This is the target, a protein annotated as a bleomycin resistance protein from Sphingomonas sp. Leaf412: MIGPPSLVPELDVADIALSKTIYRTVFGFDLLIERVEEAFAYLAIGGAHVMMQQVDGPGRRFRTAPMEVPFGRGVNFQIAVRDVDFVHERVLRSGLSIEIGLEERWYRQGDLEQGNRQFVVADPDGYLLRFYQDIGVRPVRVQSDPTA

This is the starting binder, a nanobody (single-domain antibody): QVQLQESGGGLVQAGGSLTLSCAVSGLTDIIIIMGWFRQAPGKEREFVAAILWDDDRTYYTDSVKGRFTISRDNAKNTVFLQMNSLKPEDTAVYYCAALVNLNNPRIDSPSSYDYWGQGTQVTVSS

A model of the two together, with the target as the first chain:
Amino acid sequence: MIGPPSLVPELDVADIALSKTIYRTVFGFDLLIERVEEAFAYLAIGGAHVMMQQVDGPGRRFRTAPMEVPFGRGVNFQIAVRDVDFVHERVLRSGLSIEIGLEERWYRQGDLEQGNRQFVVADPDGYLLRFYQDIGVRPVRVQSDPTA
Amino acid sequence: QVQLQESGGGLVQAGGSLTLSCAVSGLTDIIIIMGWFRQAPGKEREFVAAILWDDDRTYYTDSVKGRFTISRDNAKNTVFLQMNSLKPEDTAVYYCAALVNLNNPRIDSPSSYDYWGQGTQVTVSS
């Protein structure tokens, strides 16, 4: 198996037991490491890895300002999944805030377009997660090439 | 939908014990938190205990810590509240509740819970 990712974000969360449960049961992450005495968890879905720790938990915390809801201001996380519709359905049932509804976007890559099916949801602390599914490539449709 | 049915209430002497049960049925896979609340006459419904449905993490109000234990039996879809060392101030109607909607998930707030049972009376005599 490939070793751990070169970049793993660590998220401060208000209630780590609740966040851990939501990431596992709604978003589909696997719990890989848990240190209950440190209020710490390490989760993954596919190649996407995140660490979590409770804001008022023991140990060292790296903060530049007091924490205010929503957390994660100015960042979002794009997470590849095998079946974005399955994740989206679970998110809808959960009542979590969907920031951008399920959409398809096709982006030109030379003579091809690459397609994503995706949505954006806020977790309980306000961290934005963009779940997406690569839906393949297609030829660019040309009717009048320079003006298309 | 989620359906909740409490049982096990009754009259008990101070210092005694009682076990409440909450049968959970319907679309139980959407449940995030199960809770117990109680309401004494003339008072607001107050938080007693909660358990994460997918985890063994429990939460208790201070006045019941060490005396009450919340648990569940996933094979039967039942949530329990074991009440030991009962006091007259524990007298109340006890309600089982399910939190499904994560819009504003405050574990100790009745307004965060979406489904409620009918309640079961617990009376502790001195």

Residues are numbered sequentially along each chain, not by an antibody scheme. Every structure here is a model, and the effect of each sequence change is inferred from how a structure prediction model rates the interface; nothing was measured.

The nanobody sits on a target helix running through A17, L18, K20, I22, R24 and T25, and also reaches D15, S94 and L96. The surface is mixed: greasy patches lie between charged residues. In the binder's CDR2, L52 rests against target A17 and L18, D54 pairs with R24 and touches T25, D55 pairs with K20, R57 lies against A17, and Y59 hydrogen-bonds to D15. In CDR3, L102 nestles among I22, S94 and L96, with a backbone-to-backbone hydrogen bond to S94, while P105 covers L18.

## Trial 1: L52F + N103F

What the L52F + N103F variant is predicted to do to binding, relative to the starting design, is reduce it, by a large margin. L52 contacts target A17 and L18, and N103 only grazes G95. The model settles on no dependable placement for the variant, so its new contacts cannot be read. Phenylalanine is bulkier than either residue it replaces, and crowding is a plausible cause. The starting design remains the running best.

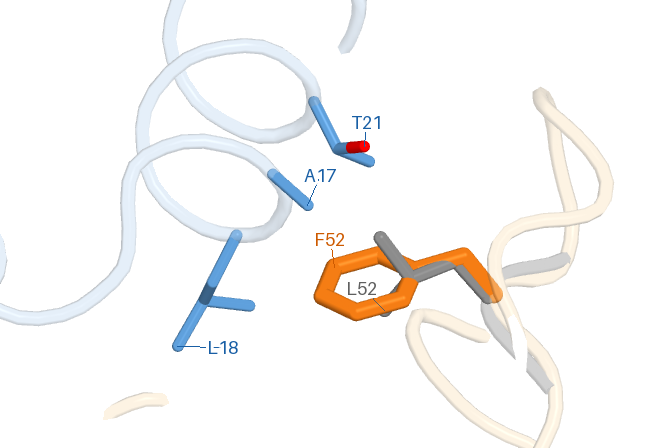
L52F near target residues A17, L18 and T21, with the variant laid onto the earlier design's pose; the old side chain is gray, the new one orange and the target blue. Throughout, dashed lines are the polar contacts of just the one model drawn; the text counts only contacts that most of the models share.

## Trial 2: D54N + L102V

Variant D54N + L102V is predicted to behave as a compromised binder. D54 forms a salt bridge with target R24, and L102 fills the space by I22, S94 and L96. Asparagine has no charge to offer R24, and valine is smaller than leucine, so either swap could weaken the fit. The modelled pose is too uncertain to say which matters more, and neither is kept.

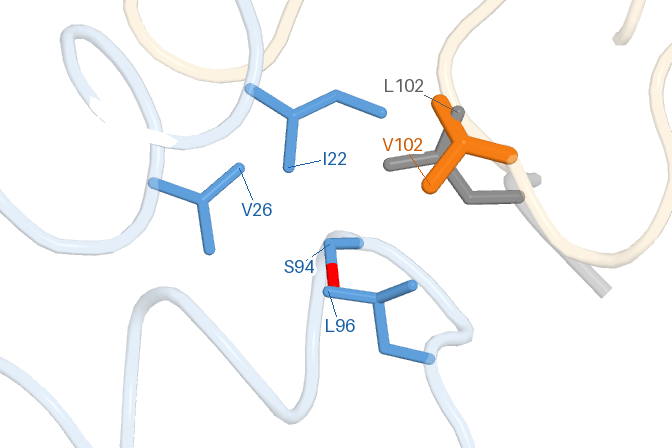
L102V near target residues I22, V26, S94 and L96.

## Trial 3: Y59Q + L102K

With Y59Q + L102K applied, binding to the target is presumably much reduced. Y59 loses its aromatic ring, and with it perhaps the hydrogen bond to target D15. L102K puts a charged side chain where a greasy one met I22 and L96, probably the poorer match. No trustworthy pose emerges to test this, and the running best is still the starting design.

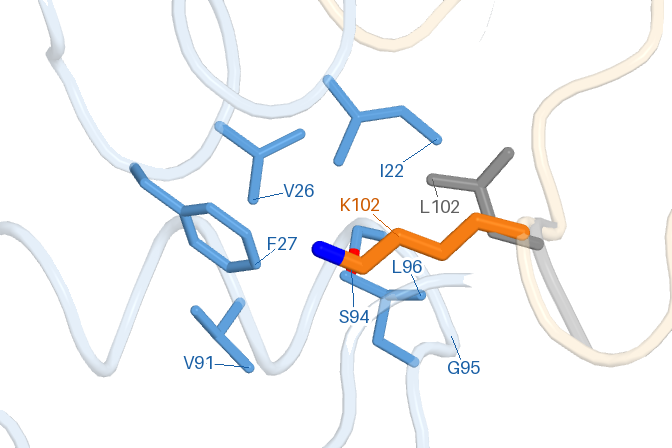
L102K near target residues I22, V26, F27, V91, S94, G95 and L96, with the variant laid onto the earlier design's pose.

## Trial 4: I32K + P105K

For predicted binding to the target, I32K + P105K is strongly harmful. I32, in CDR1, lies at the edge of contact with target L18, and P105 rests directly on it. Both swaps bring a positive charge to a greasy leucine, which likely costs more than it returns. The variant's own contacts cannot be trusted, and both swaps are dropped.

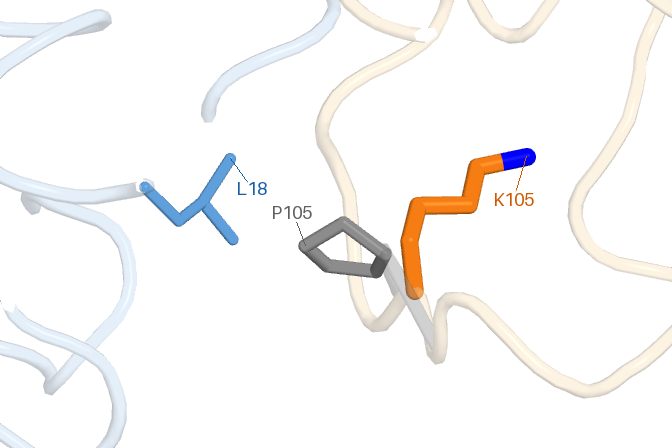
P105K near target residue L18, with the variant laid onto the earlier design's pose.

## Trial 5: D54R + R57M

What the D54R + R57M variant is expected to do to binding, relative to the running best, is reduce it, again by a large margin. D54 pairs with target R24; an arginine there sets positive against positive, a likely source of repulsion. R57M keeps a long side chain near A17 but gives up its charge. The pose is unreliable and the swaps came together, so their shares stay unknown. Neither is kept.

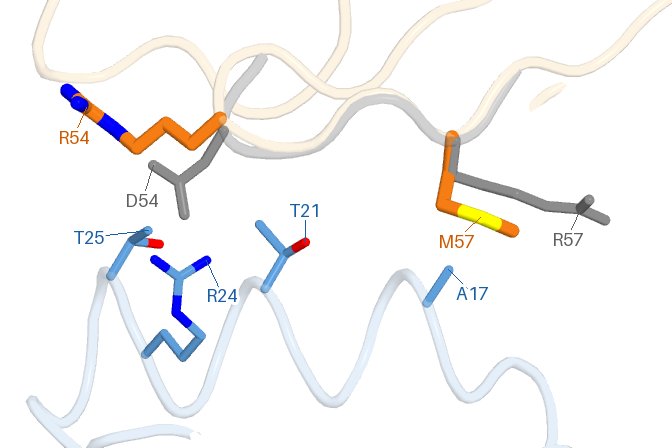
R57M and D54R near target residues A17, T21, R24 and T25, with the variant laid onto the earlier design's pose.

## Trial 6: I33V + L52I

Variant I33V + L52I is predicted to behave as an improved binder. In CDR1, V33 grazes target L18 just as I33 did. In CDR2, I52 keeps its contact with L18 but exchanges A17 for T21. Isoleucine preserves the greasy character of leucine in a different shape, which may suit this stretch of helix better, though the pair was not separated. Both swaps carry forward, and this variant becomes the running best.

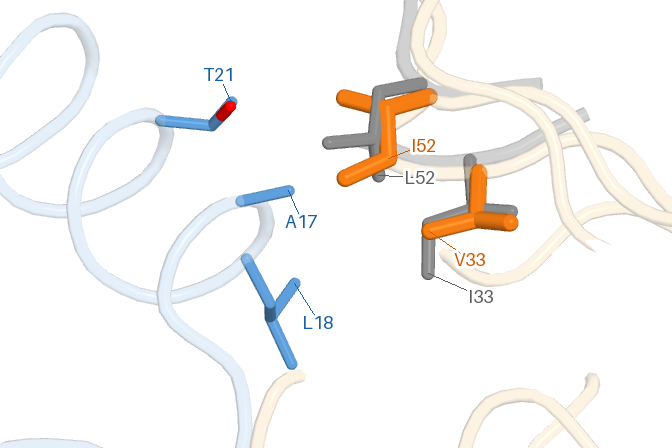
L52I and I33V near target residues A17, L18 and T21.

## Trial 7: V33I + D55G

With V33I + D55G applied, binding to the target is presumably reduced. V33I restores the starting residue, and its slight contact with target L18 does not change. D55G removes the side chain that paired with K20, leaving no steady contact there, and D54 no longer touches T25. The lost salt bridge is the likelier cause, though the swaps were made together. V33 and D55 stay.

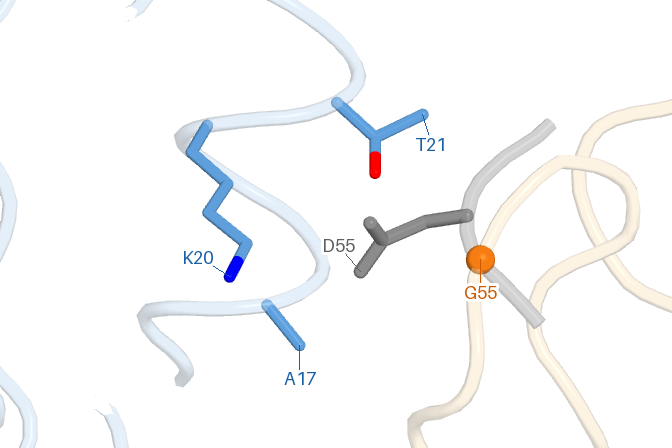
D55G near target residues A17, K20 and T21.

## Trial 8: I52F + D54Y

For predicted binding to the target, I52F + D54Y is strongly harmful. I52 lies against target L18 and T21, and D54 pairs with R24. Tyrosine carries no negative charge to answer R24, and phenylalanine again brings bulk to position 52. No firm pose is available to divide the blame. The running best keeps I52 and D54.

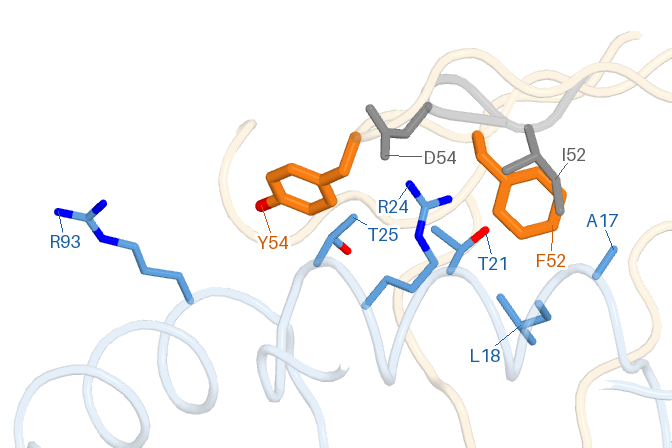
I52F and D54Y near target residues A17, L18, T21, R24, T25 and R93.

## Trial 9: D54N + L102I

What the D54N + L102I variant is predicted to do to binding, relative to the running best, is reduce it, and heavily. D54N once more removes the charge facing target R24, which is the simplest explanation. L102I is a subtler swap, keeping the size and greasiness of the side chain beside I22 and L96 while changing its shape. With the pose unresolved, its part is unclear. Both swaps are set aside.

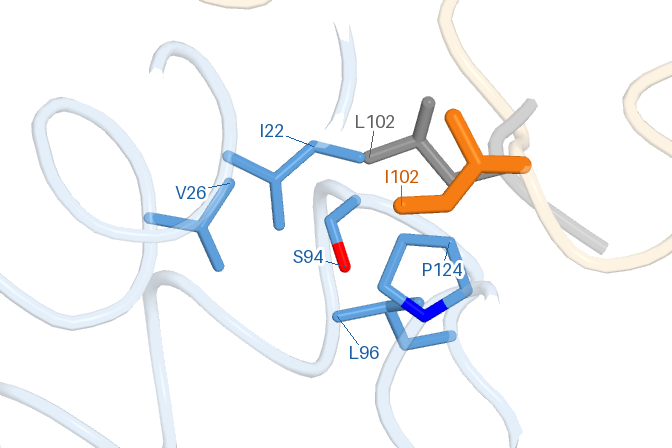
L102I near target residues I22, V26, S94, L96 and P124.

## Trial 10: D54Q + Y59F

Variant D54Q + Y59F is predicted to behave as a badly compromised binder. Glutamine is polar but uncharged, so the salt bridge to target R24 cannot form. Y59F keeps the ring but drops the hydroxyl, a likely loss beside D15, where Y59 both hydrogen-bonds and makes close contact. The model offers no clear pose, and neither swap is kept.

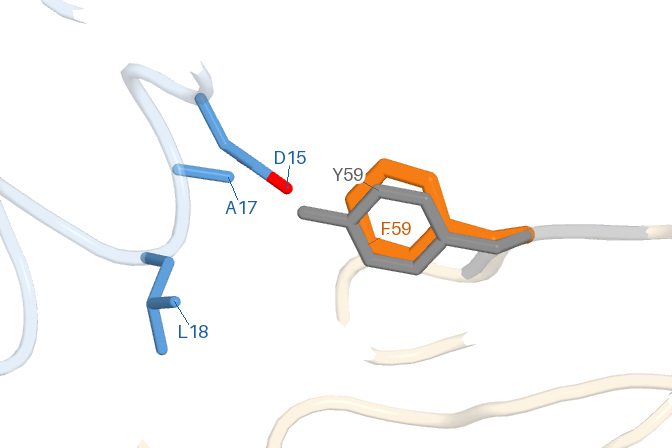
Y59F near target residues D15, A17 and L18, with the variant laid onto the earlier design's pose.

## Trial 11: Y59A + L102Y

With Y59A + L102Y applied, binding to the target is presumably much reduced. Alanine leaves nothing at position 59 to hydrogen-bond with target D15 through its side chain, a probable cost. L102Y places a larger, partly polar ring near I22, S94 and L96; whether that hurts cannot be told from this pair or its uncertain pose. The running best is unchanged.

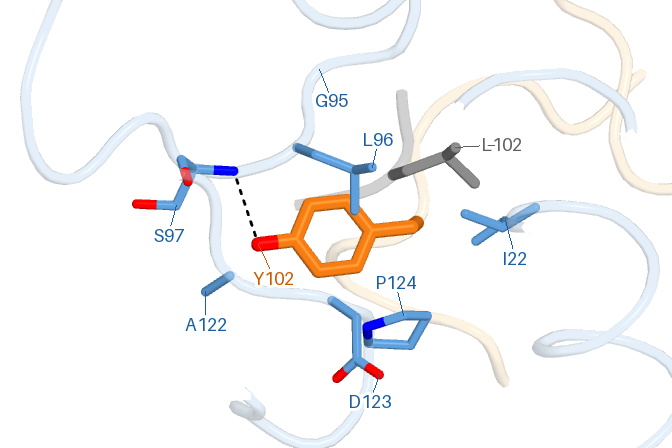
L102Y near target residues I22, G95, L96, S97, A122, D123 and P124.

## Trial 12: I30L + R57K

For predicted binding to the target, I30L + R57K is beneficial. I30, in CDR1, had no steady contact, and L30 now just reaches target R93. K57 keeps both the positive charge of R57 and its contact with A17. These small differences do not really explain the gain, nor say which swap supplies it. Both are carried forward in the new running best.

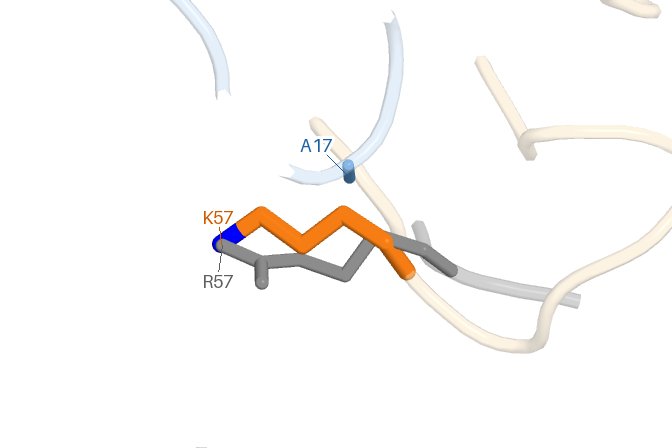
R57K near target residue A17.

## Trial 13: I32L + L102F

What the I32L + L102F variant is expected to do to binding, relative to the running best, is reduce it, by a large margin. I32 lightly touches target L18, T21 and T25, and leucine there is a mild change. L102F exchanges a compact side chain for a flat ring beside I22, S94 and L96, which may fit poorly. The pose is not dependable enough to confirm it, and neither swap is kept.

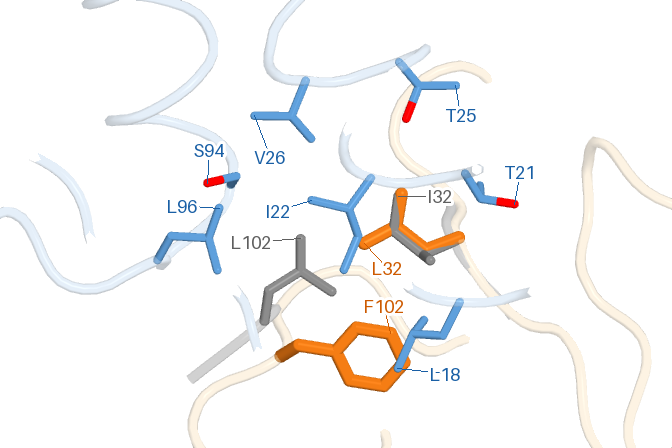
L102F and I32L near target residues L18, T21, I22, T25, V26, S94 and L96, with the variant laid onto the earlier design's pose.

## Trial 14: I32L + L102Y

Variant I32L + L102Y is predicted to behave as a binder equivalent to the running best. L32 settles against target L18, T21 and I22, while Y102 keeps the contacts of L102, including the backbone hydrogen bond to S94, and adds V26. Binder D29 also gains a salt bridge with R93. Why these additions bring no predicted gain, the contacts do not show. The running best stays as it was, with I32 and L102.

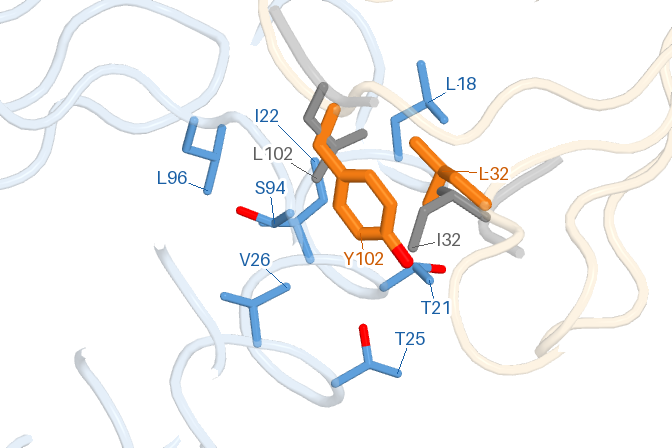
L102Y and I32L near target residues L18, T21, I22, T25, V26, S94 and L96.

## Trial 15: Y59W + I107F

With Y59W + I107F applied, binding to the target is presumably much reduced. Y59 hydrogen-bonds to target D15, and I107, in CDR3, lies at the fringe of the same residue. Both swaps add bulk around D15, and tryptophan lacks tyrosine's hydroxyl; either could be the trouble. No reliable pose separates them, and both are dropped.

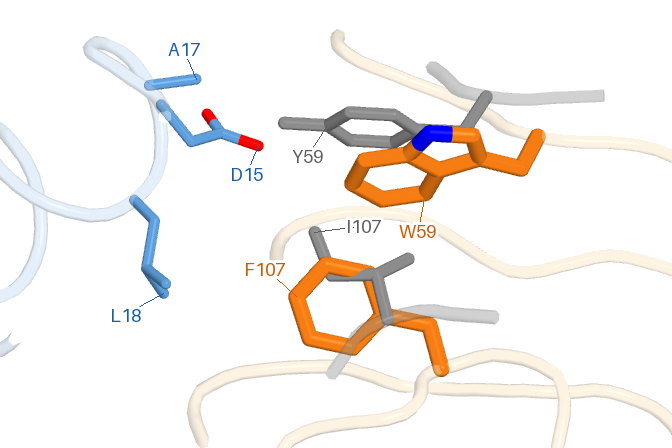
Y59W and I107F near target residues D15, A17 and L18.

## Trial 16: Y59R + N103S

For predicted binding to the target, Y59R + N103S is strongly beneficial. R59 replaces the hydrogen bond to target D15 with a salt bridge, a natural match of opposite charges and the likeliest source of the gain. S103 only grazes G95, as N103 did. Nearby, K57 leaves A17 and pairs with E34, though it now also sits close to the like-charged K20, and I52 loses L18. Both swaps are kept.

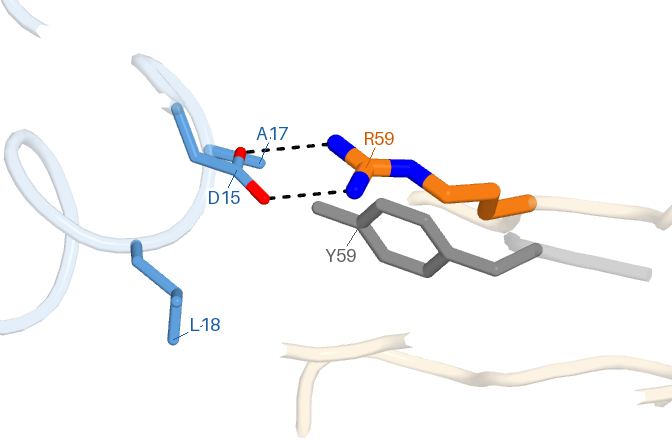
Y59R near target residues D15, A17 and L18.

## The final design

The last variant is the overall best, predicted to bind far better than the starting design. It carries I30L, I33V, L52I, R57K, Y59R and N103S: QVQLQESGGGLVQAGGSLTLSCAVSGLTDLIIVMGWFRQAPGKEREFVAAIIWDDDKTRYTDSVKGRFTISRDNAKNTVFLQMNSLKPEDTAVYYCAALVNLSNPRIDSPSSYDYWGQGTQVTVSS

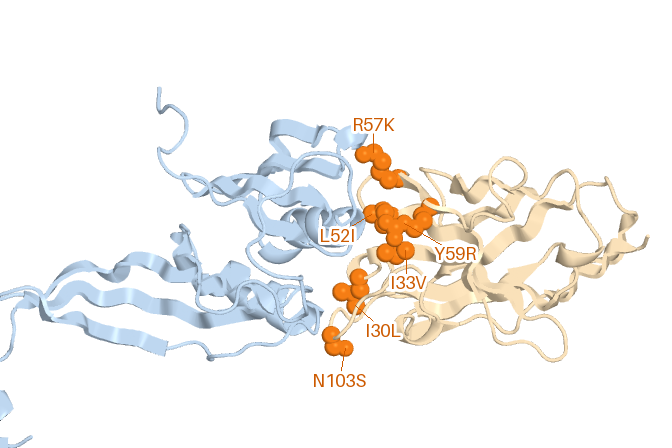
The whole final complex, with the target pale blue, the binder pale orange and the side chains that differ from the start shown as orange spheres.

## What this target wants from a binder

The predictions favor matching charge with charge around a greasy core. Position 54 should stay aspartate, facing target R24: asparagine, glutamine, arginine and tyrosine all accompany losses, though always beside a second swap. Aspartate also looks right at 55, opposite K20. Position 59 favors arginine, which pairs with D15; glutamine, phenylalanine, alanine and tryptophan all appear in losing pairs. Lysine suits 57, where it can reach E34, while methionine appears only in a loss.

Between these charges, position 52 favors isoleucine against T21, and phenylalanine is best avoided. Position 102 favors leucine among I22, S94 and L96. Tyrosine is tolerated there beside I32L, whereas phenylalanine with the same partner is not; valine, isoleucine and lysine appear only in losses. Proline at 105 covers L18 and P124, a poor place for lysine. Because every variant paired two swaps, these are preferences to test singly, not settled rules.